# Editing a minibinder against a Nectriaceae protein, variant by variant

The target was the Azaphilone pigments biosynthesis cluster protein L N-terminal domain-containing protein from Nectriaceae, possibly just one domain of it.

Target sequence: MSDPLSVTASVVGIVGALLHGSKRLYKFIDSLQNAPKDIAALSTDLRAFYEILAHLTNIQDRLSSHLDLCVSLKAPLKNCLNVFDEFTTLLQGFTQTSRDGTIQVRVWKQMAWAFKDKEIQLFRDTITTYKISLDIALSAITL

Starting binder: SREERRERLVKRLERYLRERRDEFRKYLRKIRGSSSGSSRLSSLLAELARNMSALLKVVGRRNPELAEIARDLVDEMEEVVKEAVRG

Every structure and every effect on binding described here came from computation, and none was measured in an experiment.

## 1. R12K and E76T

Binder residues Arg12, in helix 1, and Glu76, in helix 3, had no consistent contact with the target. Editing both was predicted to strengthen binding, and this variant became the current lead.

Lys12 and Thr76 stayed out of the interface too. Elsewhere, binder Arg5 gained a hydrogen bond to the backbone of target Thr142, while binder Glu47 stopped packing against target Asn79. Any benefit was presumably indirect, and it could not be assigned to either edit alone.

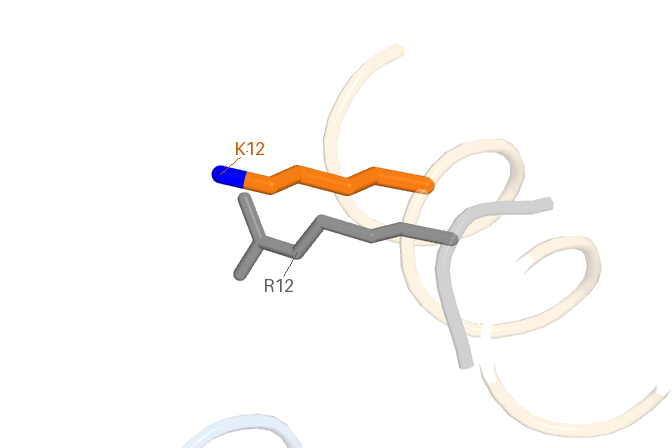
R12K with the old binder overlaid on the new pose, the old side chain in gray and the new in orange; target residues, blue in these close-ups, are too distant to appear. Each close-up shows one of several predicted models, with close polar atoms joined by dashes; the discussion ignores those that don't recur across predictions.

## 2. F24L and E47A

In helix 1, binder Phe24 lay against target Thr129 and Ile132. In helix 2, binder Glu47 hydrogen-bonded to target Asn79. The variant was a far poorer predicted binder, and neither edit was kept.

The complex could not be modelled with confidence, so there were no reliable new contacts to read. Losing an aromatic surface and a polar anchor together may have been too much, but their separate costs were unknown.

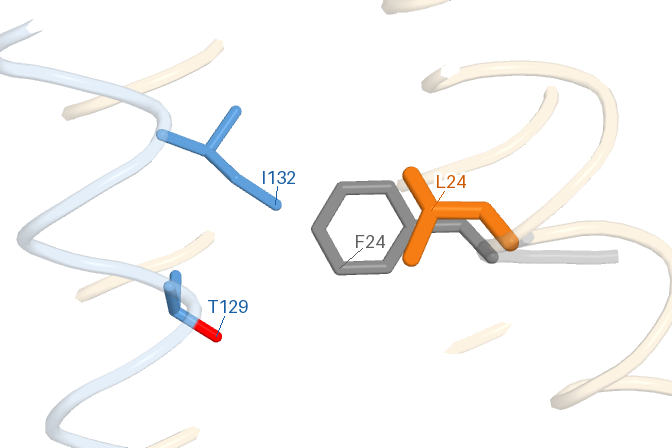
F24L beside target Thr129 and Ile132.

## 3. V58A

Binder Val58, toward the end of helix 2, rested against target Asp68. Trimming it to alanine was predicted to strengthen binding, and the edit was carried forward.

Ala58 only grazed target Asp68, Leu69 and Ser72. Nearby, binder Leu55 gained contact with target Ala137, and binder Arg62 traded its hydrogen bond to target His66 for one to the backbone of target Ser65. Valine branches right next to the backbone and favors helices less than alanine does, so the gain may have reflected a better-seated helix.

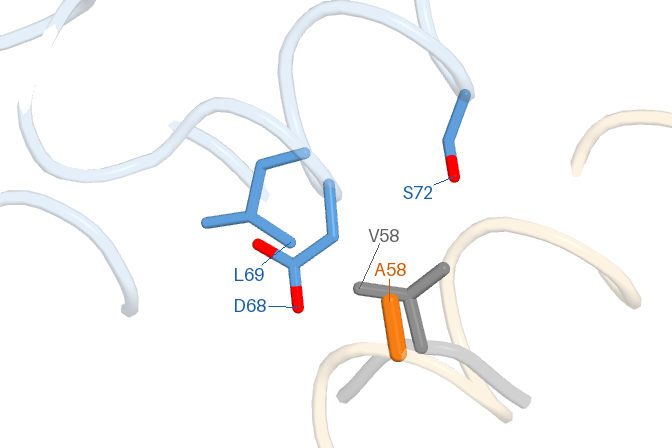
V58A near target Asp68, Leu69 and Ser72.

## 4. L13F, E47N and L48S

Binder Leu13, in helix 1, touched target Ser139. In helix 2, Glu47 lay against target Asn79 and hydrogen-bonded to it, while Leu48 contacted target Thr126, Thr129 and Tyr130. Together the edits gave a better predicted binder, which became the current lead.

Phe13 spread across target Ile136, Ser139 and Ala140. Asn47 merely brushed target Tyr130, and Ser48 kept contact with target Thr129 and Tyr130. Binder Tyr27 and Leu45 both reached target Asp125, the tyrosine with a hydrogen bond, although binder Tyr16 and Leu55 lost some packing. The ring plausibly covered a largely nonpolar patch, and the small serine may have let helix 2 settle differently. No variant separated these contributions.

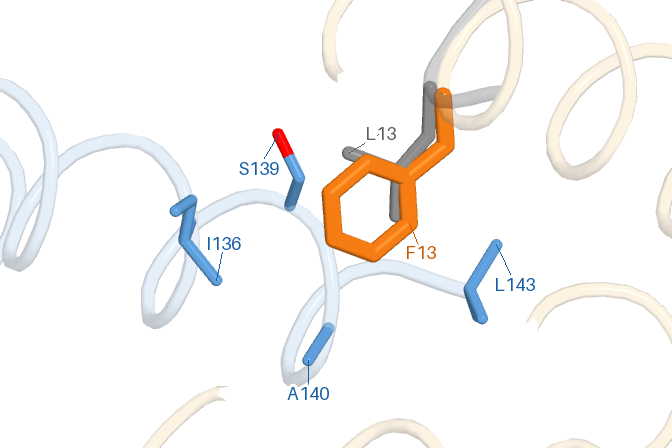
L13F among target Ile136, Ser139, Ala140 and Leu143.

## 5. Y27R

Binder Tyr27, in helix 1, sat against target Asp125 and hydrogen-bonded to it. Arginine left predicted binding essentially unchanged, so the current lead kept tyrosine.

Arg27 made only glancing contact with target Asp125 and Thr128, and formed no salt bridge despite the opposite charges. The tyrosine's hydrogen bond was apparently dispensable, perhaps because water could satisfy the aspartate about as well.

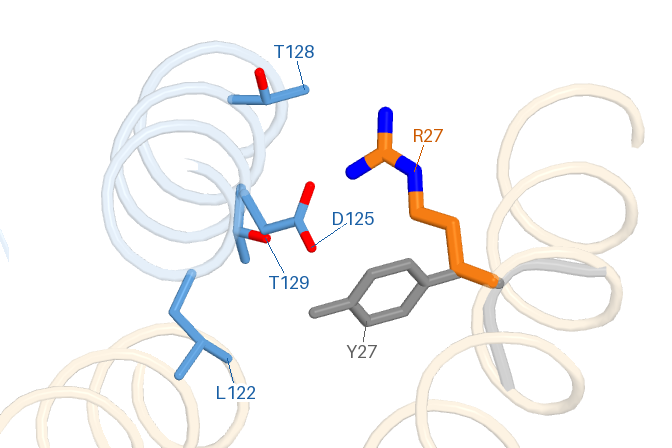
Y27R with target Leu122, Asp125, Thr128 and Thr129.

## 6. F13K and L44N

Binder Phe13 covered target Ile136, Ser139 and Ala140, and binder Leu44, in helix 2, touched target Val83. These edits were predicted to weaken binding sharply and were dropped.

Lys13 hydrogen-bonded to target Ser139 but gave up Ile136 and Ala140. Asn44 stayed against target Val83 and added a hydrogen bond to target Glu86. Meanwhile, binder Met52 and Leu55 both lost target Ile136, and Leu55 also lost target Ala137. The new hydrogen bonds probably could not pay for uncovering so much hydrophobic surface.

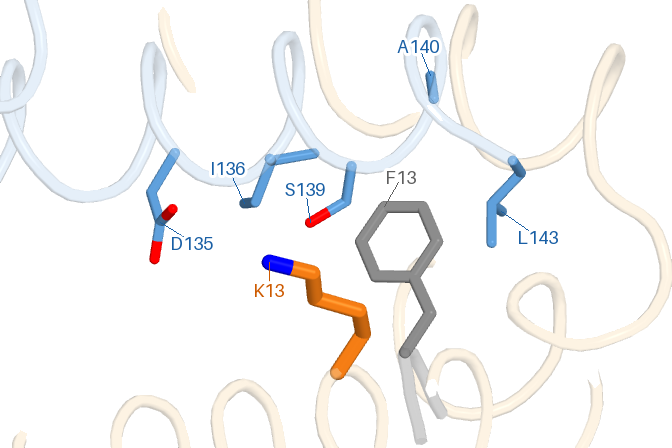
F13K alongside target Asp135, Ile136, Ser139, Ala140 and Leu143.

## 7. L45I, S48P and A49E

All three edits fell in helix 2. Binder Leu45 touched target Asp125 and made a backbone hydrogen bond to target Thr126, Ser48 contacted target Thr129 and Tyr130, and Ala49 skimmed Thr129. The result was a much poorer predicted binder, and the current lead stood.

Ile45 lay against target Leu122 and Thr126, while Pro48 and Glu49 held no lasting contact. Some contacts formed elsewhere, but binder Leu9 lost target Leu143 and binder Arg20 lost target Ile132. Proline cannot donate a backbone hydrogen bond, making it a natural suspect in mid-helix, though it was not tested alone.

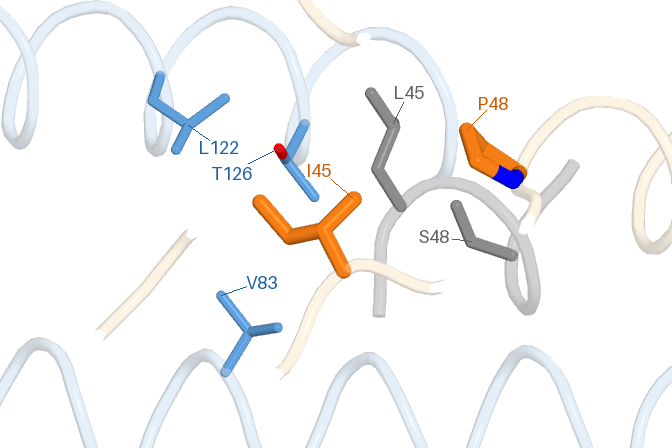
L45I and S48P near target Val83, Leu122 and Thr126, with the old binder overlaid on the new pose.

## 8. R20V, F24Y and S35G

In helix 1, binder Arg20 touched target Ile132, and Phe24 touched target Thr129 and Ile132. Binder Ser35, in a loop, was just within reach of target Lys118. Predicted binding hardly moved, and the edits were not adopted.

Val20 kept the Ile132 contact, Tyr24 only brushed its former partners, and Gly35 had none. Binder Arg40 switched its salt bridge from target Glu86 to Glu119, and binder Tyr27 let go of target Asp125 as binder Leu44 reached it. Gains and losses may have cancelled. Valine's fit suggested that position 20 mainly supplied hydrocarbon surface to the target isoleucine.

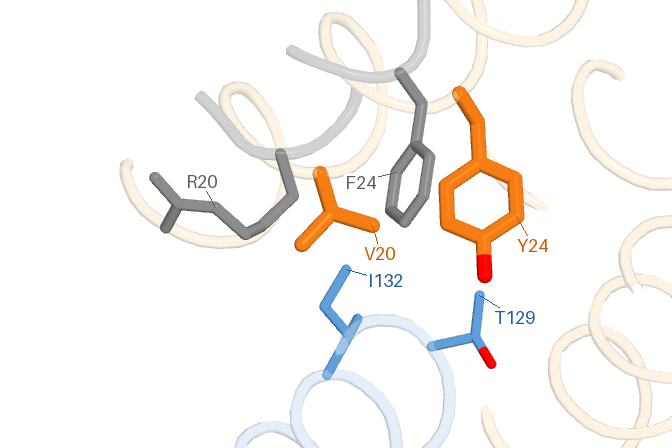
F24Y and R20V facing target Thr129 and Ile132.

## 9. R40G

Binder Arg40, early in helix 2, formed a salt bridge with target Glu86. The glycine variant was neither a better nor a poorer predicted binder, and arginine was retained.

Gly40 had no persistent contact with the target. The salt bridge seemed to add little, as often happens when charged groups must give up favorable interactions with water in order to pair.

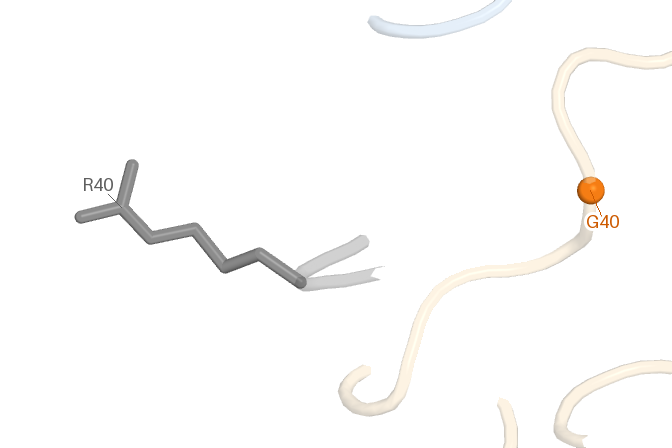
R40G with the old binder overlaid on the new pose and no target residue near enough to show.

## 10. L17Y and S48W

Binder Leu17, in helix 1, rested on target Ile136, and binder Ser48 sat against target Thr129 and Tyr130. Enlarging both was predicted to weaken binding greatly, so neither edit went forward.

Tyr17 reached target Ile132 as well as Ile136. Trp48 kept the serine's partners and hydrogen-bonded to the backbone of target Thr129. However, the binder moved on the target: its Val10 lost target Leu143, and its Phe13 lost target Ser139 and Ala140. The added bulk probably pushed helix 1 out of position, outweighing the local gains.

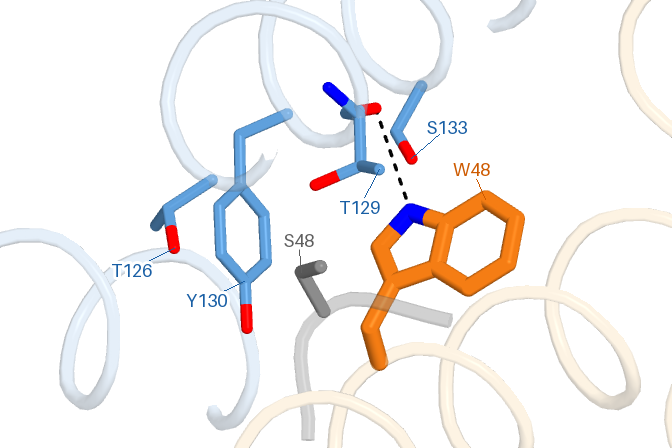
S48W with target Thr126, Thr129, Tyr130 and Ser133.

## 11. R20K, L56F and A58P

Binder Arg20 contacted target Ile132. In helix 2, Leu56 touched target Ile136, and Ala58 lightly met target Leu69 and Ser72. This combination made a far poorer predicted binder and was set aside.

Lys20 and Phe56 kept the same partners, and Pro58 pressed against target Asp68 and Leu69. Further back along the helix, binder Leu45 lost target Asp125 and Thr126, and binder Ser48 lost target Thr129. Distortion by proline or crowding by phenylalanine could each have unseated helix 2.

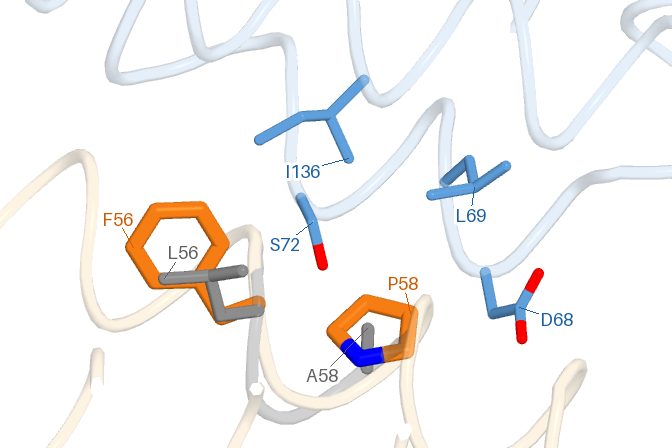
A58P and L56F with target Asp68, Leu69, Ser72 and Ile136.

## 12. L9V, S42L and V59E

Binder Leu9, in helix 1, touched target Leu143. In helix 2, Ser42 grazed target Leu122, and Val59 lay at the fringe of target Leu69, Ile136 and Ala140. Predicted binding weakened drastically, and the current lead stayed in place.

No trustworthy binding arrangement emerged. Placing a charged glutamate beside nonpolar target residues was one plausible cause, but the shorter Val9 or bulkier Leu42 could also have contributed.

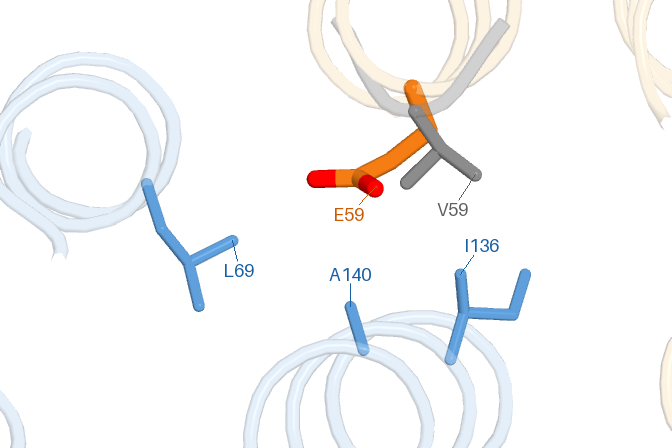
V59E near target Leu69, Ile136 and Ala140.

## 13. Y27F and L56I

Binder Tyr27 lay against target Asp125 and hydrogen-bonded to it, while binder Leu56 contacted target Ile136. The pair was predicted to weaken binding by a wide margin and was discarded.

Phe27 no longer engaged the target. Ile56 still touched target Ile136, but binder Met52 lost that residue, and binder Leu55 picked up target Leu73. Since variants 5 and 8 had lost the tyrosine's hydrogen bond harmlessly, that loss alone was an unlikely explanation. Isoleucine's different branching may have disturbed the packing around Ile136, though the contacts did not fully explain so large a drop.

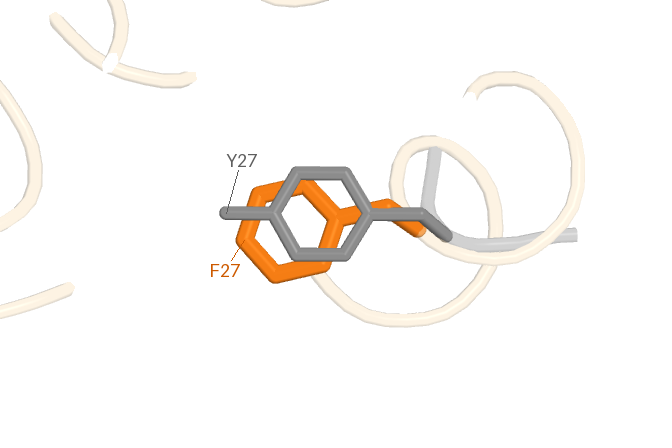
Y27F with the old binder overlaid on the new pose and no target residue within drawing range.

## 14. F13Y and L45M

Binder Phe13 lay across target Ile136, Ser139 and Ala140. Binder Leu45 touched target Asp125, with a backbone hydrogen bond to target Thr126. The variant came out as a much poorer predicted binder, so both original residues stayed.

Tyr13 hydrogen-bonded to target Asp135 and kept Ile136 and Ser139, but left Ala140. Met45 reached target Val83, Leu122, Phe123 and Thr126. Binder Ser48 lost target Thr129, and the hydrogen bonds from binder Tyr27 to target Asp125 and binder Asn51 to target Tyr130 disappeared. Either new side chain may have drawn the binder away from a better overall fit.

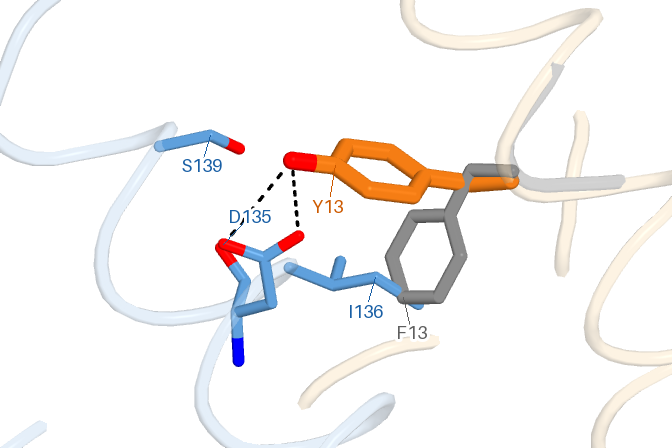
F13Y beside target Asp135, Ile136 and Ser139, with the old binder overlaid on the new pose.

## 15. N51E and A58L

In helix 2, binder Asn51 touched target Pro76 and Tyr130 and hydrogen-bonded to target Asn79 and Tyr130. Binder Ala58 had only faint contact with target Leu69 and Ser72. These edits were predicted to strengthen binding, and the variant became the current lead.

Glu51 preserved both hydrogen bonds and nestled against target Pro76 and Asn79. Leu58 settled on target Asp68 and Leu69, and binder Arg62 regained its hydrogen bond to target His66. A carboxylate is a good acceptor for amide and hydroxyl donors, and leucine offers reach without valine's branching near the backbone. Either edit, or both, could have supplied the gain.

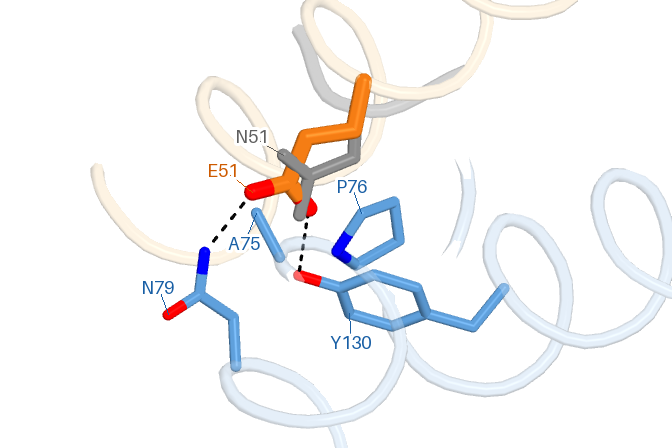
N51E with target Ala75, Pro76, Asn79 and Tyr130.

## 16. N63F

Binder Asn63, in the loop after helix 2, made marginal contact with target Leu143. Phenylalanine gave a poorer predicted binder and was not kept.

Phe63 contacted target Ile136, Ala140 and Leu143, but the binder repositioned. Its Leu9 and Val10 lost target Leu143, and its Arg5 lost the hydrogen bond to target Thr142. The ring apparently competed for a surface that helix 1 already covered.

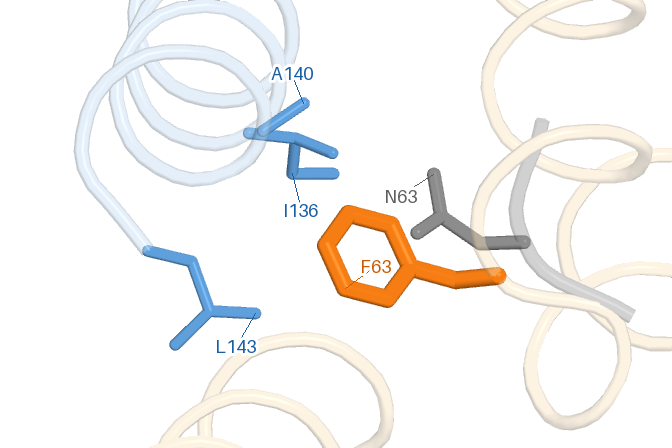
N63F against target Ile136, Ala140 and Leu143, with the old binder overlaid on the new pose.

## What the predictions favor for this target

The best design was variant 15, carrying R12K, L13F, E47N, L48S, N51E, V58L and E76T relative to the start. It was a far better predicted binder than the starting design, with a confidently modelled interface.

Final binder: SREERRERLVKKFERYLRERRDEFRKYLRKIRGSSSGSSRLSSLLANSAREMSALLKLVGRRNPELAEIARDLVDTMEEVVKEAVRG

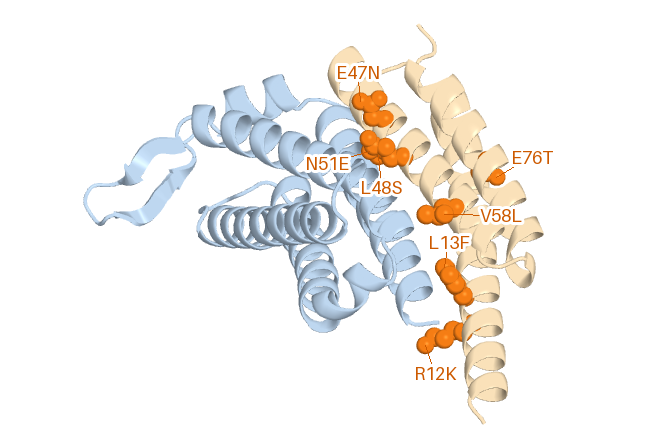
The final complex, with the target in pale blue, the binder in pale orange and the side chains that differ from the start as orange spheres.

The predictions favored hydrophobic coverage of the target's last helix. Binder Phe13, Leu17, Met52, Leu55 and Leu56 surrounded target Ile136, binder Arg20 and Phe24 covered target Ile132, and binder Leu9 and Val10 held target Leu143.

Along helix 2, the preferred combination had leucines at 44 and 45, a small serine at 48 facing target Thr129 and Tyr130, and a glutamate at 51 bonding to target Asn79 and Tyr130. Helix-friendly leucine at 58 met target Asp68 and Leu69, with binder Arg62 adding a salt bridge to Asp68. The polar contacts of binder Tyr27 and Arg40 looked optional.

The predictions disfavored variants with proline in helix 2, charged or hydroxyl-bearing replacements for Phe13, a charge at 59, large aromatics at 17 and 48, or changes to Leu56, although all of these came with other edits. Phenylalanine at 63, tested alone, showed the general hazard: a side chain could gain contacts and still weaken predicted binding, probably by displacing residues that already fitted.